The target is AAEL005216-PA, from Aedini mosquitoes.

Target sequence: MFRVPSKLSTLAAGSCLSKRGLVDLAKLSSLVDIKPEVRDALTKAPQSVVALESTIITHGMPYPQNLETALEVEQIVRQKGAIPATIGVVNGRVKVGVTSDELKVLARVDKESTLKTSRRDLAYVVSRKLNGGTTVAGTLVVASMVGIRIFATGGVGGVHRGGEHSLDISADLIELGRSPVAVVSSGVKSILDIPRTLEYLETQGVCVASYQCPDMEFPAFYFPTSGCKANCNLNNPVEAAELLSANNSLGLQSGFLIGVPLPEEHAIDRKLIEDATEQALSDAGQNAVGGKEMTPFVLAAISLHTKGRSLESNIALVKNNASVAAEIAVELARLENGGGAAKSGSQRAPVS

Starting binder: GDDDDDEEAEEAYRRFATLLAELIKKLRAGKMTASDMRELFKAFIRFAKTQDDDDPEYKKLYRLFIKLLAQFFKDQDEDDLEDLLEEIAAAAQ

Computed backbone of the complex, before any changes:
Amino acid sequence: MFRVPSKLSTLAAGSCLSKRGLVDLAKLSSLVDIKPEVRDALTKAPQSVVALESTIITHGMPYPQNLETALEVEQIVRQKGAIPATIGVVNGRVKVGVTSDELKVLARVDKESTLKTSRRDLAYVVSRKLNGGTTVAGTLVVASMVGIRIFATGGVGGVHRGGEHSLDISADLIELGRSPVAVVSSGVKSILDIPRTLEYLETQGVCVASYQCPDMEFPAFYFPTSGCKANCNLNNPVEAAELLSANNSLGLQSGFLIGVPLPEEHAIDRKLIEDATEQALSDAGQNAVGGKEMTPFVLAAISLHTKGRSLESNIALVKNNASVAAEIAVELARLENGGGAAKSGSQRAPVS
Amino acid sequence: GDDDDDEEAEEAYRRFATLLAELIKKLRAGKMTASDMRELFKAFIRFAKTQDDDDPEYKKLYRLFIKLLAQFFKDQDEDDLEDLLEEIAAAAQ
């Protein structure tokens, strides 16, 4: 029943470099609130927890599906046997597993008290007792603090057009390079430079994988192909779990981007999306939209231009990615904590 | 048929117009929320599904709604937001 807890004791054998040491939830509790269900899972089988970001609720467009989608995604994770942990900041408290009531708080449009929250914003939002919707980067920081290994999202930030000259590069990419967390997504958000984003991730030591695409095709958010190749392909959740477990055993602190193609029945015509994107970028320029507002505005404008089709595709990919992430989480927990039958290396003797 | 499509378009338009009027009242009362904008956005998309992209009246409303989104995301002054909502209401008539 109680062996030395899971793989934290593998760190005692000189593998403590795979994490920032043992996660001591008691030391984090003064700044971090962990929902009871999530705390129980982090104690027993942290691999079974799937992180979710909250900027989709607070700053994401298209309104109004963000809250409904967040709740449905949590339910999908539960139905697959994993534990959802939506991450955000509520009244200056870092939340790991926000409640439904807290999600409604985060959905308020009070711009003065609700900030888009990346790594650089966390201390400010906490110190000023504000609300924060965590970006992929902010969510990675918090997930790493509490030992969450798997994070589901629609798409990550990337290199913006001209970013190789302007250095307009999302903090998501840097955090992926230093967070031992696997991000399950439909690739990079559609308005970004996918080839340059993948080149940047390579320099950060991030393993980029395709999921169930034997030719290693990396997805393009709204449809299943980008013309770019991943570093490897994962055929099923077991292979993904083995990859993540090996990275942890080697003590590597870099993360993964696992590209899951949008199911074909929800794909949207490439020319339609490309035209909508170009129009939305033009609209942003004509209306002086930039900075932190650019991505949510452009996504909302694409939804208007496609008459809701891009929104439907976005919801579908988020739900599908959550389902895949949950399957990987279950297999990772089985591999690392289970009384499984795996031959070599599956001895359940205490490792500490 | 075609009669059902016209009835659907009229219903979608009227729902959009009703929510727009209510949102203007809530904005003037200082009670507008993200949920209100969310409902207006949904209603506009439903209306847009019934429209021909080449219809000049629809194009006008579409461009005004894009401006509304830009102002909402830029956290523009409530007076400017109210003015734009009223411009949309006038164009919708």
């Amino acid at each position: 029943m109680f062996r030395v807890p899971s793989k934290l004791s593998t760190l005692a054998a000189g593998s403590c470099l795979s994490k920032r040491g043992l996660v001591d939830l008691a030391k984090l509790s003064s700044l971090v609130d962990i929902k009871p269900e999530v705390r129980d899972a982090l104690t027993k089988a942290p691999q079974s927890v799937v992180a979710l970001e909250s900027t989709i609720i607070t700053h994401g467009m298209p309104y109004p599906q963000n809250l409904e989608t967040a709740l449905e995604v949590e339910q999908i994770v539960r139905q697959k046997g994993a534990i959802p942990a939506t991450i955000g900041v509520v009244n200056g408290r870092v939340k790991v597993g926000v409640t439904s009531d807290e999600l409604k708080v985060l959905a308020r449009v009070d711009k003065e008290s609700t900030l888009k929250t990346s790594r650089r914003d966390l201390a400010y939002v906490v110190s000023r007792k504000l609300n924060g919707g965590t970006t992929v980067a902010g969510t990675l920081v918090v997930a790493s603090m509490v030992g969450i290994r798997i994070f589901a999202t629609g798409g990550v930030g990337g290199v913006h057009r001209g970013g190789e000259h302007s250095l307009d590069i999302s903090a998501d990419l840097i955090e992926l390079g230093r967070s031992p967390v696997a991000v399950v997504s439909s690739g990079v958000k559609s308005i970004l430079d996918i080839p340059r984003t993948l080149e940047y991730l390579e320099t950060q030591g991030v393993c980029v994988a395709s999921y169930q695409c034997p030719d290693m095709e990396f997805p393009a958010f709204y449809f299943p192909t980008s013309g770019c190749k991943a570093n490897c392909n994962l055929n099923n959740p077991v292979e993904a779990a083995e990859l993540l477990s090996a990275n942890n055993s080697l003590g590597l602190q870099s993360g993964f981007l696992i590209g899951v193609p949008l199911p074909e029945e929800h794909a949207i015509d490439r020319k339609l999306i490309e035209d909508a994107t170009e129009q939305a970028l033009s609209d942003a320029g004509q209306n002086a939209v930039g900075g932190k507002e650019m991505t949510p505005f452009v996504l909302a404008a694409i939804s208007l231009h496609t008459k809701g089709r891009s929104l439907e595709s976005n919801i579908a990919l988020v739900k599908n990615n959550a389902s895949v992430a949950a399957e990987i989480a279950v297999e990772l927990a089985r591999l690392e904590n289970g009384g499984g039958a795996a031959k070599s290396g599956s001895q359940r003797a205490p490792v500490s | 048929g075609d009669d059902d499509d016209d009835e659907e378009a009229e219903e979608a338009y009227r729902r959009f117009a009703t929510l727009l009027a209510e949102l203007i009242k809530k904005l003037r009362a200082g009670k507008m929320t993200a949920s209100d904008m969310r409902e207006l956005f949904k209603a506009f998309i439903r209306f847009a599904k019934t429209q021909d992209d080449d219809d000049p009246e629809y194009k006008k409303l579409y461009r005004l709604f894009i401006k509304l989104l830009a102002q909402f995301f830029k956290d523009q002054d409530e007076d400017d937001l109210e003015d734009l909502l009223e411009e949309i209401a006038a164009a919708a008539q």

Every structure and outcome here is a computed prediction, and none has been checked by experiment.

## Mutant 1: R38→N, K74→L

Binder R38 rests against target Y63, while K74 touches target V289 and hydrogen-bonds to the N287 backbone. With both swaps, the binder is predicted to bind more tightly, and this becomes the working design.

The pose shifts, placing N38 against target P62 and L74 against V289 and E293. The shorter side chains may let the helices settle better, but neither swap can be credited alone.

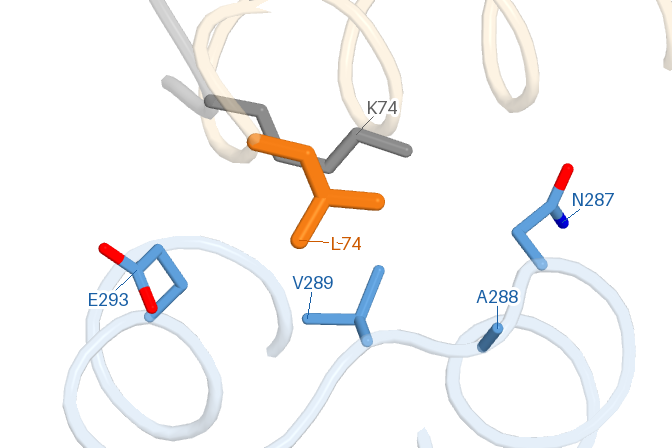
K74→L near target N287, V289 and E293, with the old side chain gray, the new one orange and target residues blue. The close-ups each come from a single predicted structure, whose polar contacts are dashed; the text goes by what most predictions agree on, which may be fewer bonds.

## Mutant 2: K42→A, F73→L, L74→K

Binder K42 only grazes target Y63, P64 and Q65. F73 lies on target P296, F297 and A300, and L74 on V289 and E293. The modelled complex is about as tight as the working design's, which stays.

A42 makes no steady contact, L73 still covers target P296 and F297, and K74 regains the N287 hydrogen bond. Binder L69 gains packing while F41 and I45 lose some, so the changes may cancel.

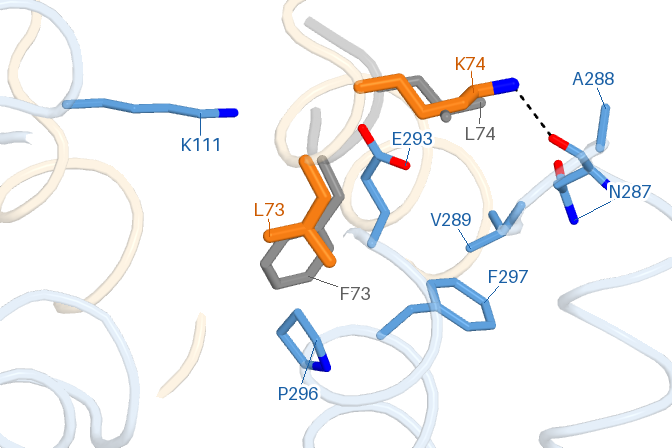
F73→L and L74→K near target N287, V289, E293, P296 and F297.

## Mutant 3: E39→Q, I45→V, L74→F

Binder E39 brushes target Y63, I45 sits against L304, K307 and G308, and L74 meets V289 and E293. Affinity is estimated to be far lower than the working design's, and the swaps are dropped.

Q39 remains marginal, and V45 reaches only target K307. F74 lies on target A288 and V289, while neighbouring binder F73 loses A300. Valine may be too short and phenylalanine too bulky, though their effects cannot be separated.

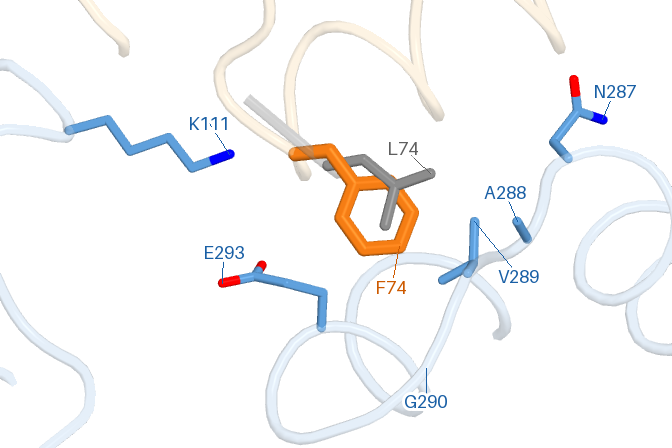
L74→F near target A288, V289 and E293.

## Mutant 4: I66→L, F73→D

Binder I66 contacts target D283, A301 and L304, and F73 covers P296, F297 and A300. Once swapped, the binder is predicted to hold the target far more loosely, so the working design stands.

L66 keeps the same partners. D73 gives up the nonpolar packing and puts a negative charge near target E293, making it the likelier cause.

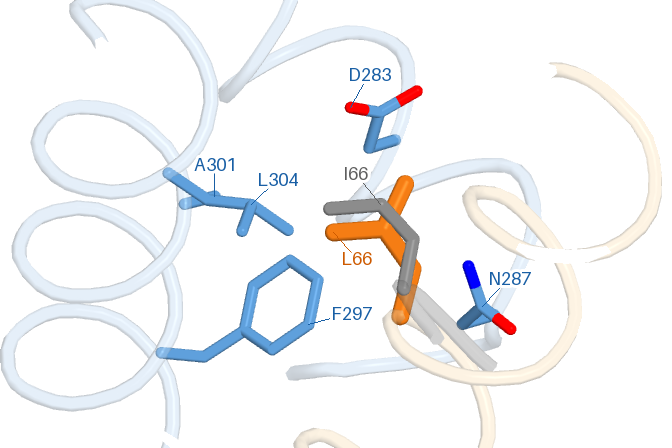
I66→L near target D283, A301 and L304.

## Mutant 5: F41→M, L74→K

Binder F41 touches target A300 and L304, and L74 touches V289 and E293. The computed complex is about as tight as before, and neither swap is kept.

M41 reaches the same residues, so a ring seems unnecessary there. K74 contacts target V289 and the N287 backbone. Lysine and leucine both appear acceptable at 74, hinting that N38 mattered more in mutant 1.

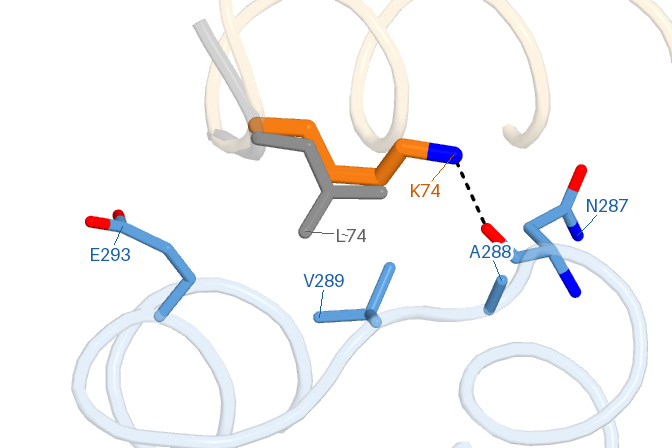
L74→K near target N287, V289 and E293.

## Mutant 6: A34→Q, S35→G, F65→M

Binder A34 barely reaches target V109, S35 has no steady partner, and F65 leans on L304. Estimated affinity is higher, and this mutant becomes the working design.

Q34 now lies against target V109, G35 stays out of contact, and M65 only skims L304. Binder L69 gains target A300 and A301 as F41 loses A300. The longer reach at 34 or the repacking may help, but no swap is isolated.

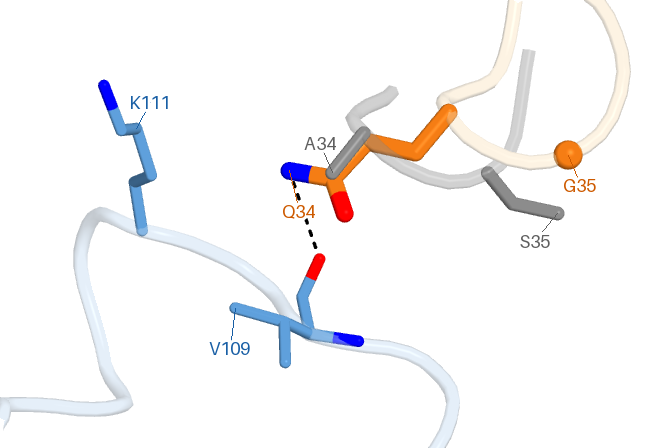
A34→Q and S35→G near target V109 and K111.

## Mutant 7: F41→W, Y58→F, Y62→D

Binder F41 rests on target L304, Y58 grazes K307, and Y62 lies across L304 and H305. With these swaps, predicted binding is looser, and they are discarded.

W41 keeps target L304, F58 loses contact, and D62 hardly reaches L304 or H305. Binder L69 also loses target A301, despite some new contacts elsewhere. A carboxylate beside a nonpolar surface may be costly, or the larger tryptophan may disturb the fit.

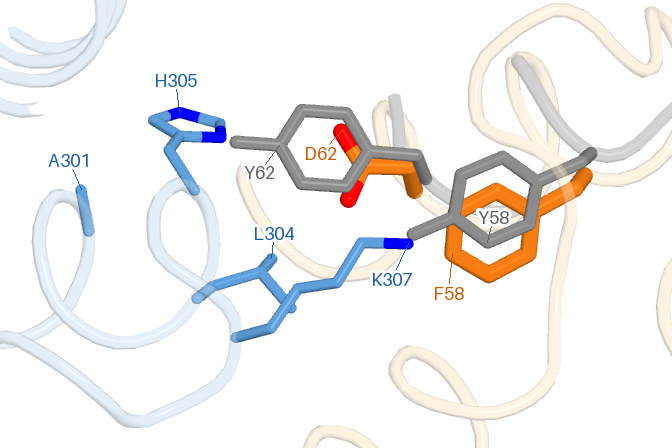
Y62→D and Y58→F near target L304, H305 and K307.

## Mutant 8: F41→L, K49→R, Y62→A

Binder F41 and Y62 both touch target L304, Y62 also meets H305, and K49 lies along K307. The modelled complex matches the working design in strength and does not replace it.

L41 and A62 lose steady contact. R49 adds a hydrogen bond to the target K307 backbone and a salt bridge to E312, though it approaches positively charged R309. These gains may offset the lost packing. Losing Y62 is tolerable here, so its absence alone probably does not explain mutant 7.

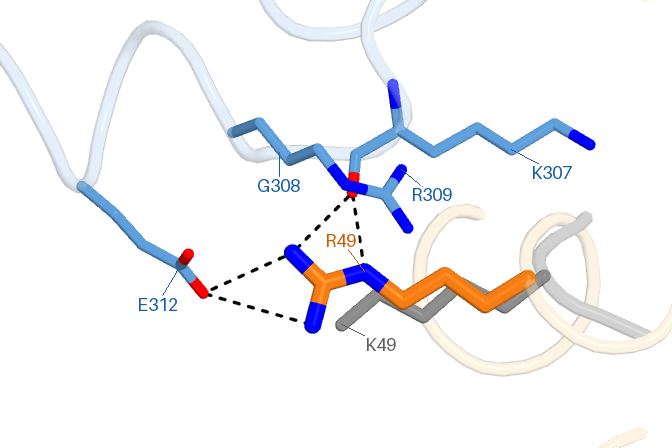
K49→R near target K307, R309 and E312.

## Mutant 9: Q34→M, A48→D, A70→L

Binder Q34 touches target V109, A48 sits against K307 with a backbone hydrogen bond, and A70 fits against N287 and F297. Estimated affinity is far lower, and the working design is retained.

The mutant cannot be placed reliably on the target, so its contacts offer no explanation. Both alanines lie close to the target, and larger side chains may not fit.

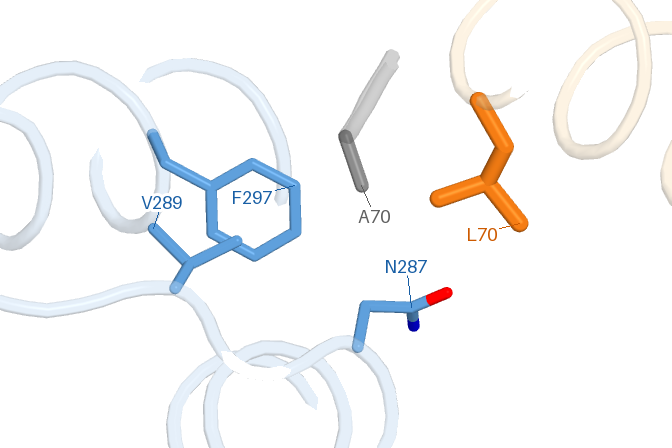
A70→L near target N287, V289 and F297, with the mutant laid onto the earlier design's pose.

## Mutant 10: D36→E, E39→Q, F41→M

Binder D36 and E39 have no steady target partners, and F41 touches L304. After these swaps, the binder is expected to bind more tightly, and all three are carried forward.

E36 forms a backbone-to-backbone hydrogen bond with target V109. Q39 hydrogen-bonds to the Y63 backbone and lies against Y63 and V109, while M41 covers A300 and L304. Binder T33 and Q34 pick up contacts with the target's loops, though Q51 loses its bond to K307.

Closer engagement of these loops plausibly explains the gain. Q39 and M41 each appeared earlier in mutants that did not improve, so the combination or its context may matter.

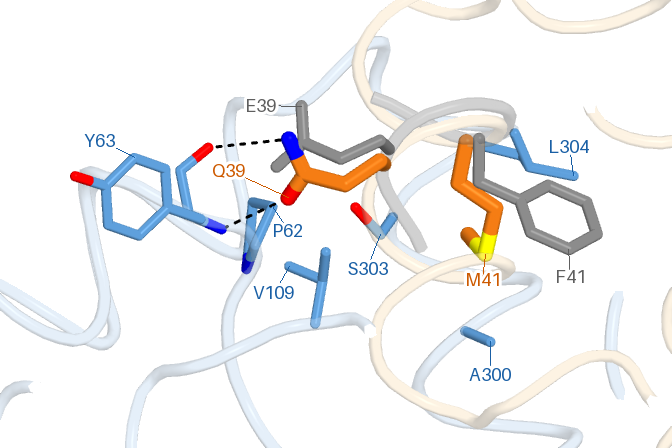
E39→Q and F41→M near target Y63, V109, A300 and L304, with the old binder laid onto the new pose.

## Mutant 11: E36→K, F73→K, L74→Y

Binder E36 bonds to the target V109 backbone, F73 covers P296 and F297, and L74 touches V289. The computed complex is far weaker than the working design's, and the swaps are set aside.

K36 and Y74 have no steady partners, K73 reaches only target E293, and binder T33, Q34 and N38 lose loop contacts. Both charges have now fared poorly at 73, suggesting a need for nonpolar packing, although the other swaps may contribute.

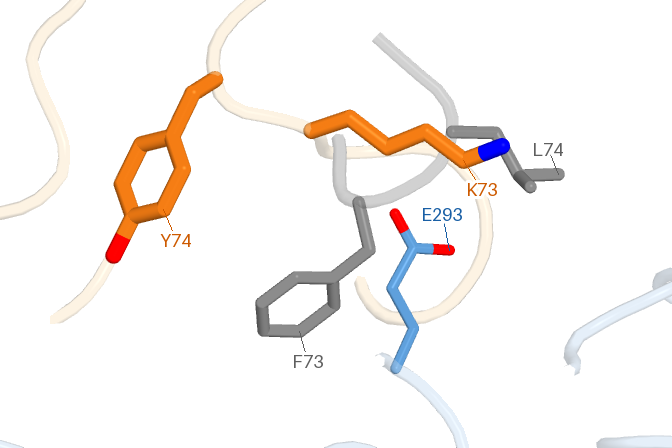
F73→K and L74→Y near target E293, with the old binder laid onto the new pose.

## Mutant 12: Q39→M, I45→K, K49→R

Binder Q39 engages target Y63 and V109, I45 contacts L304, K307 and G308, and K49 touches K307. Affinity is estimated to be lower, so the working design stays.

M39 cannot make the amide's hydrogen bond and loses contact, and binder T33 lets go of the target V109 loop. K45 keeps target L304 and K307 and bonds to S303, while R49 repeats its contacts from mutant 8. The new polar contacts apparently fail to make up for the losses at the loops.

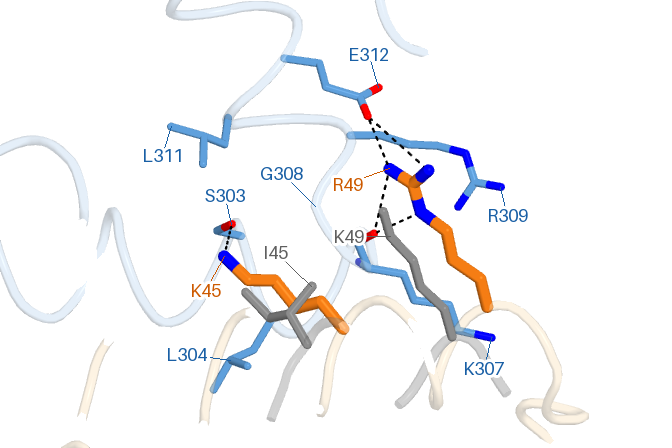
I45→K and K49→R near target S303, L304, K307, R309 and E312.

## Mutant 13: N38→F, Q39→L, A48→T

Binder N38 bonds to the target H59 backbone and touches M61 and P62. Q39 bonds to the Y63 backbone, and A48 to K307. With these swaps, predicted binding is far looser, and none is adopted.

F38 still lies on target M61 and P62, but L39 only grazes Y63 and T48 only grazes K307. Their hydrogen bonds disappear, as do binder T33's loop contacts. Nonpolar side chains seem poor substitutes for amides facing exposed backbone, and branched threonine may crowd position 48.

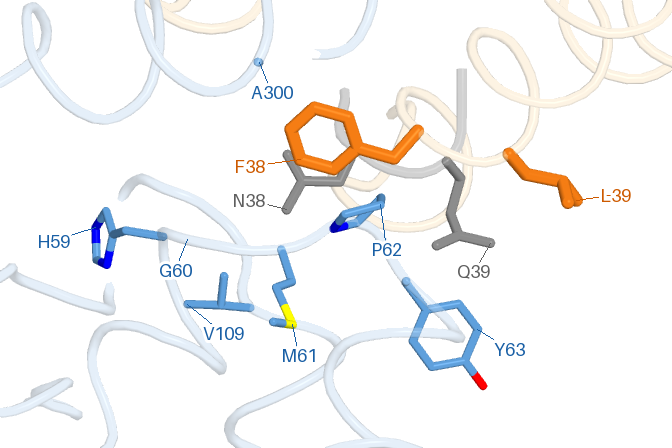
N38→F and Q39→L near target H59, M61, P62, Y63 and V109.

## What the target wants

The best design is mutant 10, which also carries the swaps of mutants 1 and 6. It is predicted to bind far better than the start, with a confidently modelled interface.

Final binder: GDDDDDEEAEEAYRRFATLLAELIKKLRAGKMTQGEMNQLMKAFIRFAKTQDDDDPEYKKLYRLMIKLLAQFFLDQDEDDLEDLLEEIAAAAQ

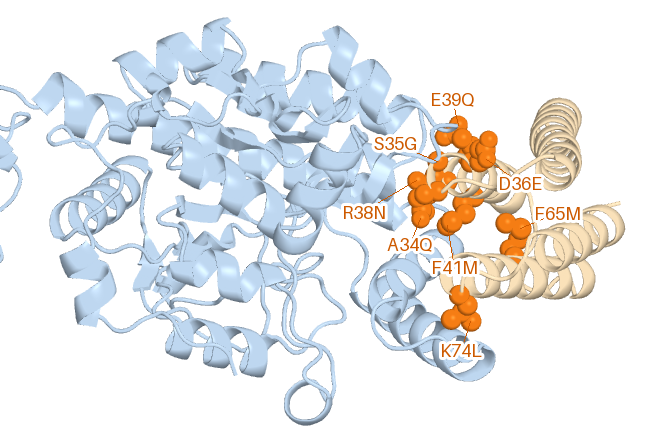
The final complex, with the target pale blue, the binder pale orange and side chains that differ from the start as orange spheres.

The predictions favor a nonpolar face against the target helix bearing P296, F297, A300, A301 and L304. Binder M41, F44, I45, Y62, I66, L69 and F73 supply it, with 41 and 62 apparently tolerating smaller residues. Position 73 seems to need phenylalanine or leucine, isoleucine is the best-supported choice at 45, and alanine looks safest at 48 and 70. Leucine or lysine suits 74, beside target V289.

At the target's loops, the predictions favor hydrogen bonds to backbone: binder N38 to H59, Q39 and K42 to Y63, and T33 and the E36 backbone to V109. At the other edge, binder A48, K49 and D53 hold target K307.

They disfavor charge at binder 73, aromatic rings at 74, aspartate at 62, larger residues at 48 and 70, and nonpolar replacements for the amides at 38 and 39. Because every swap came with others, each of these preferences remains an inference.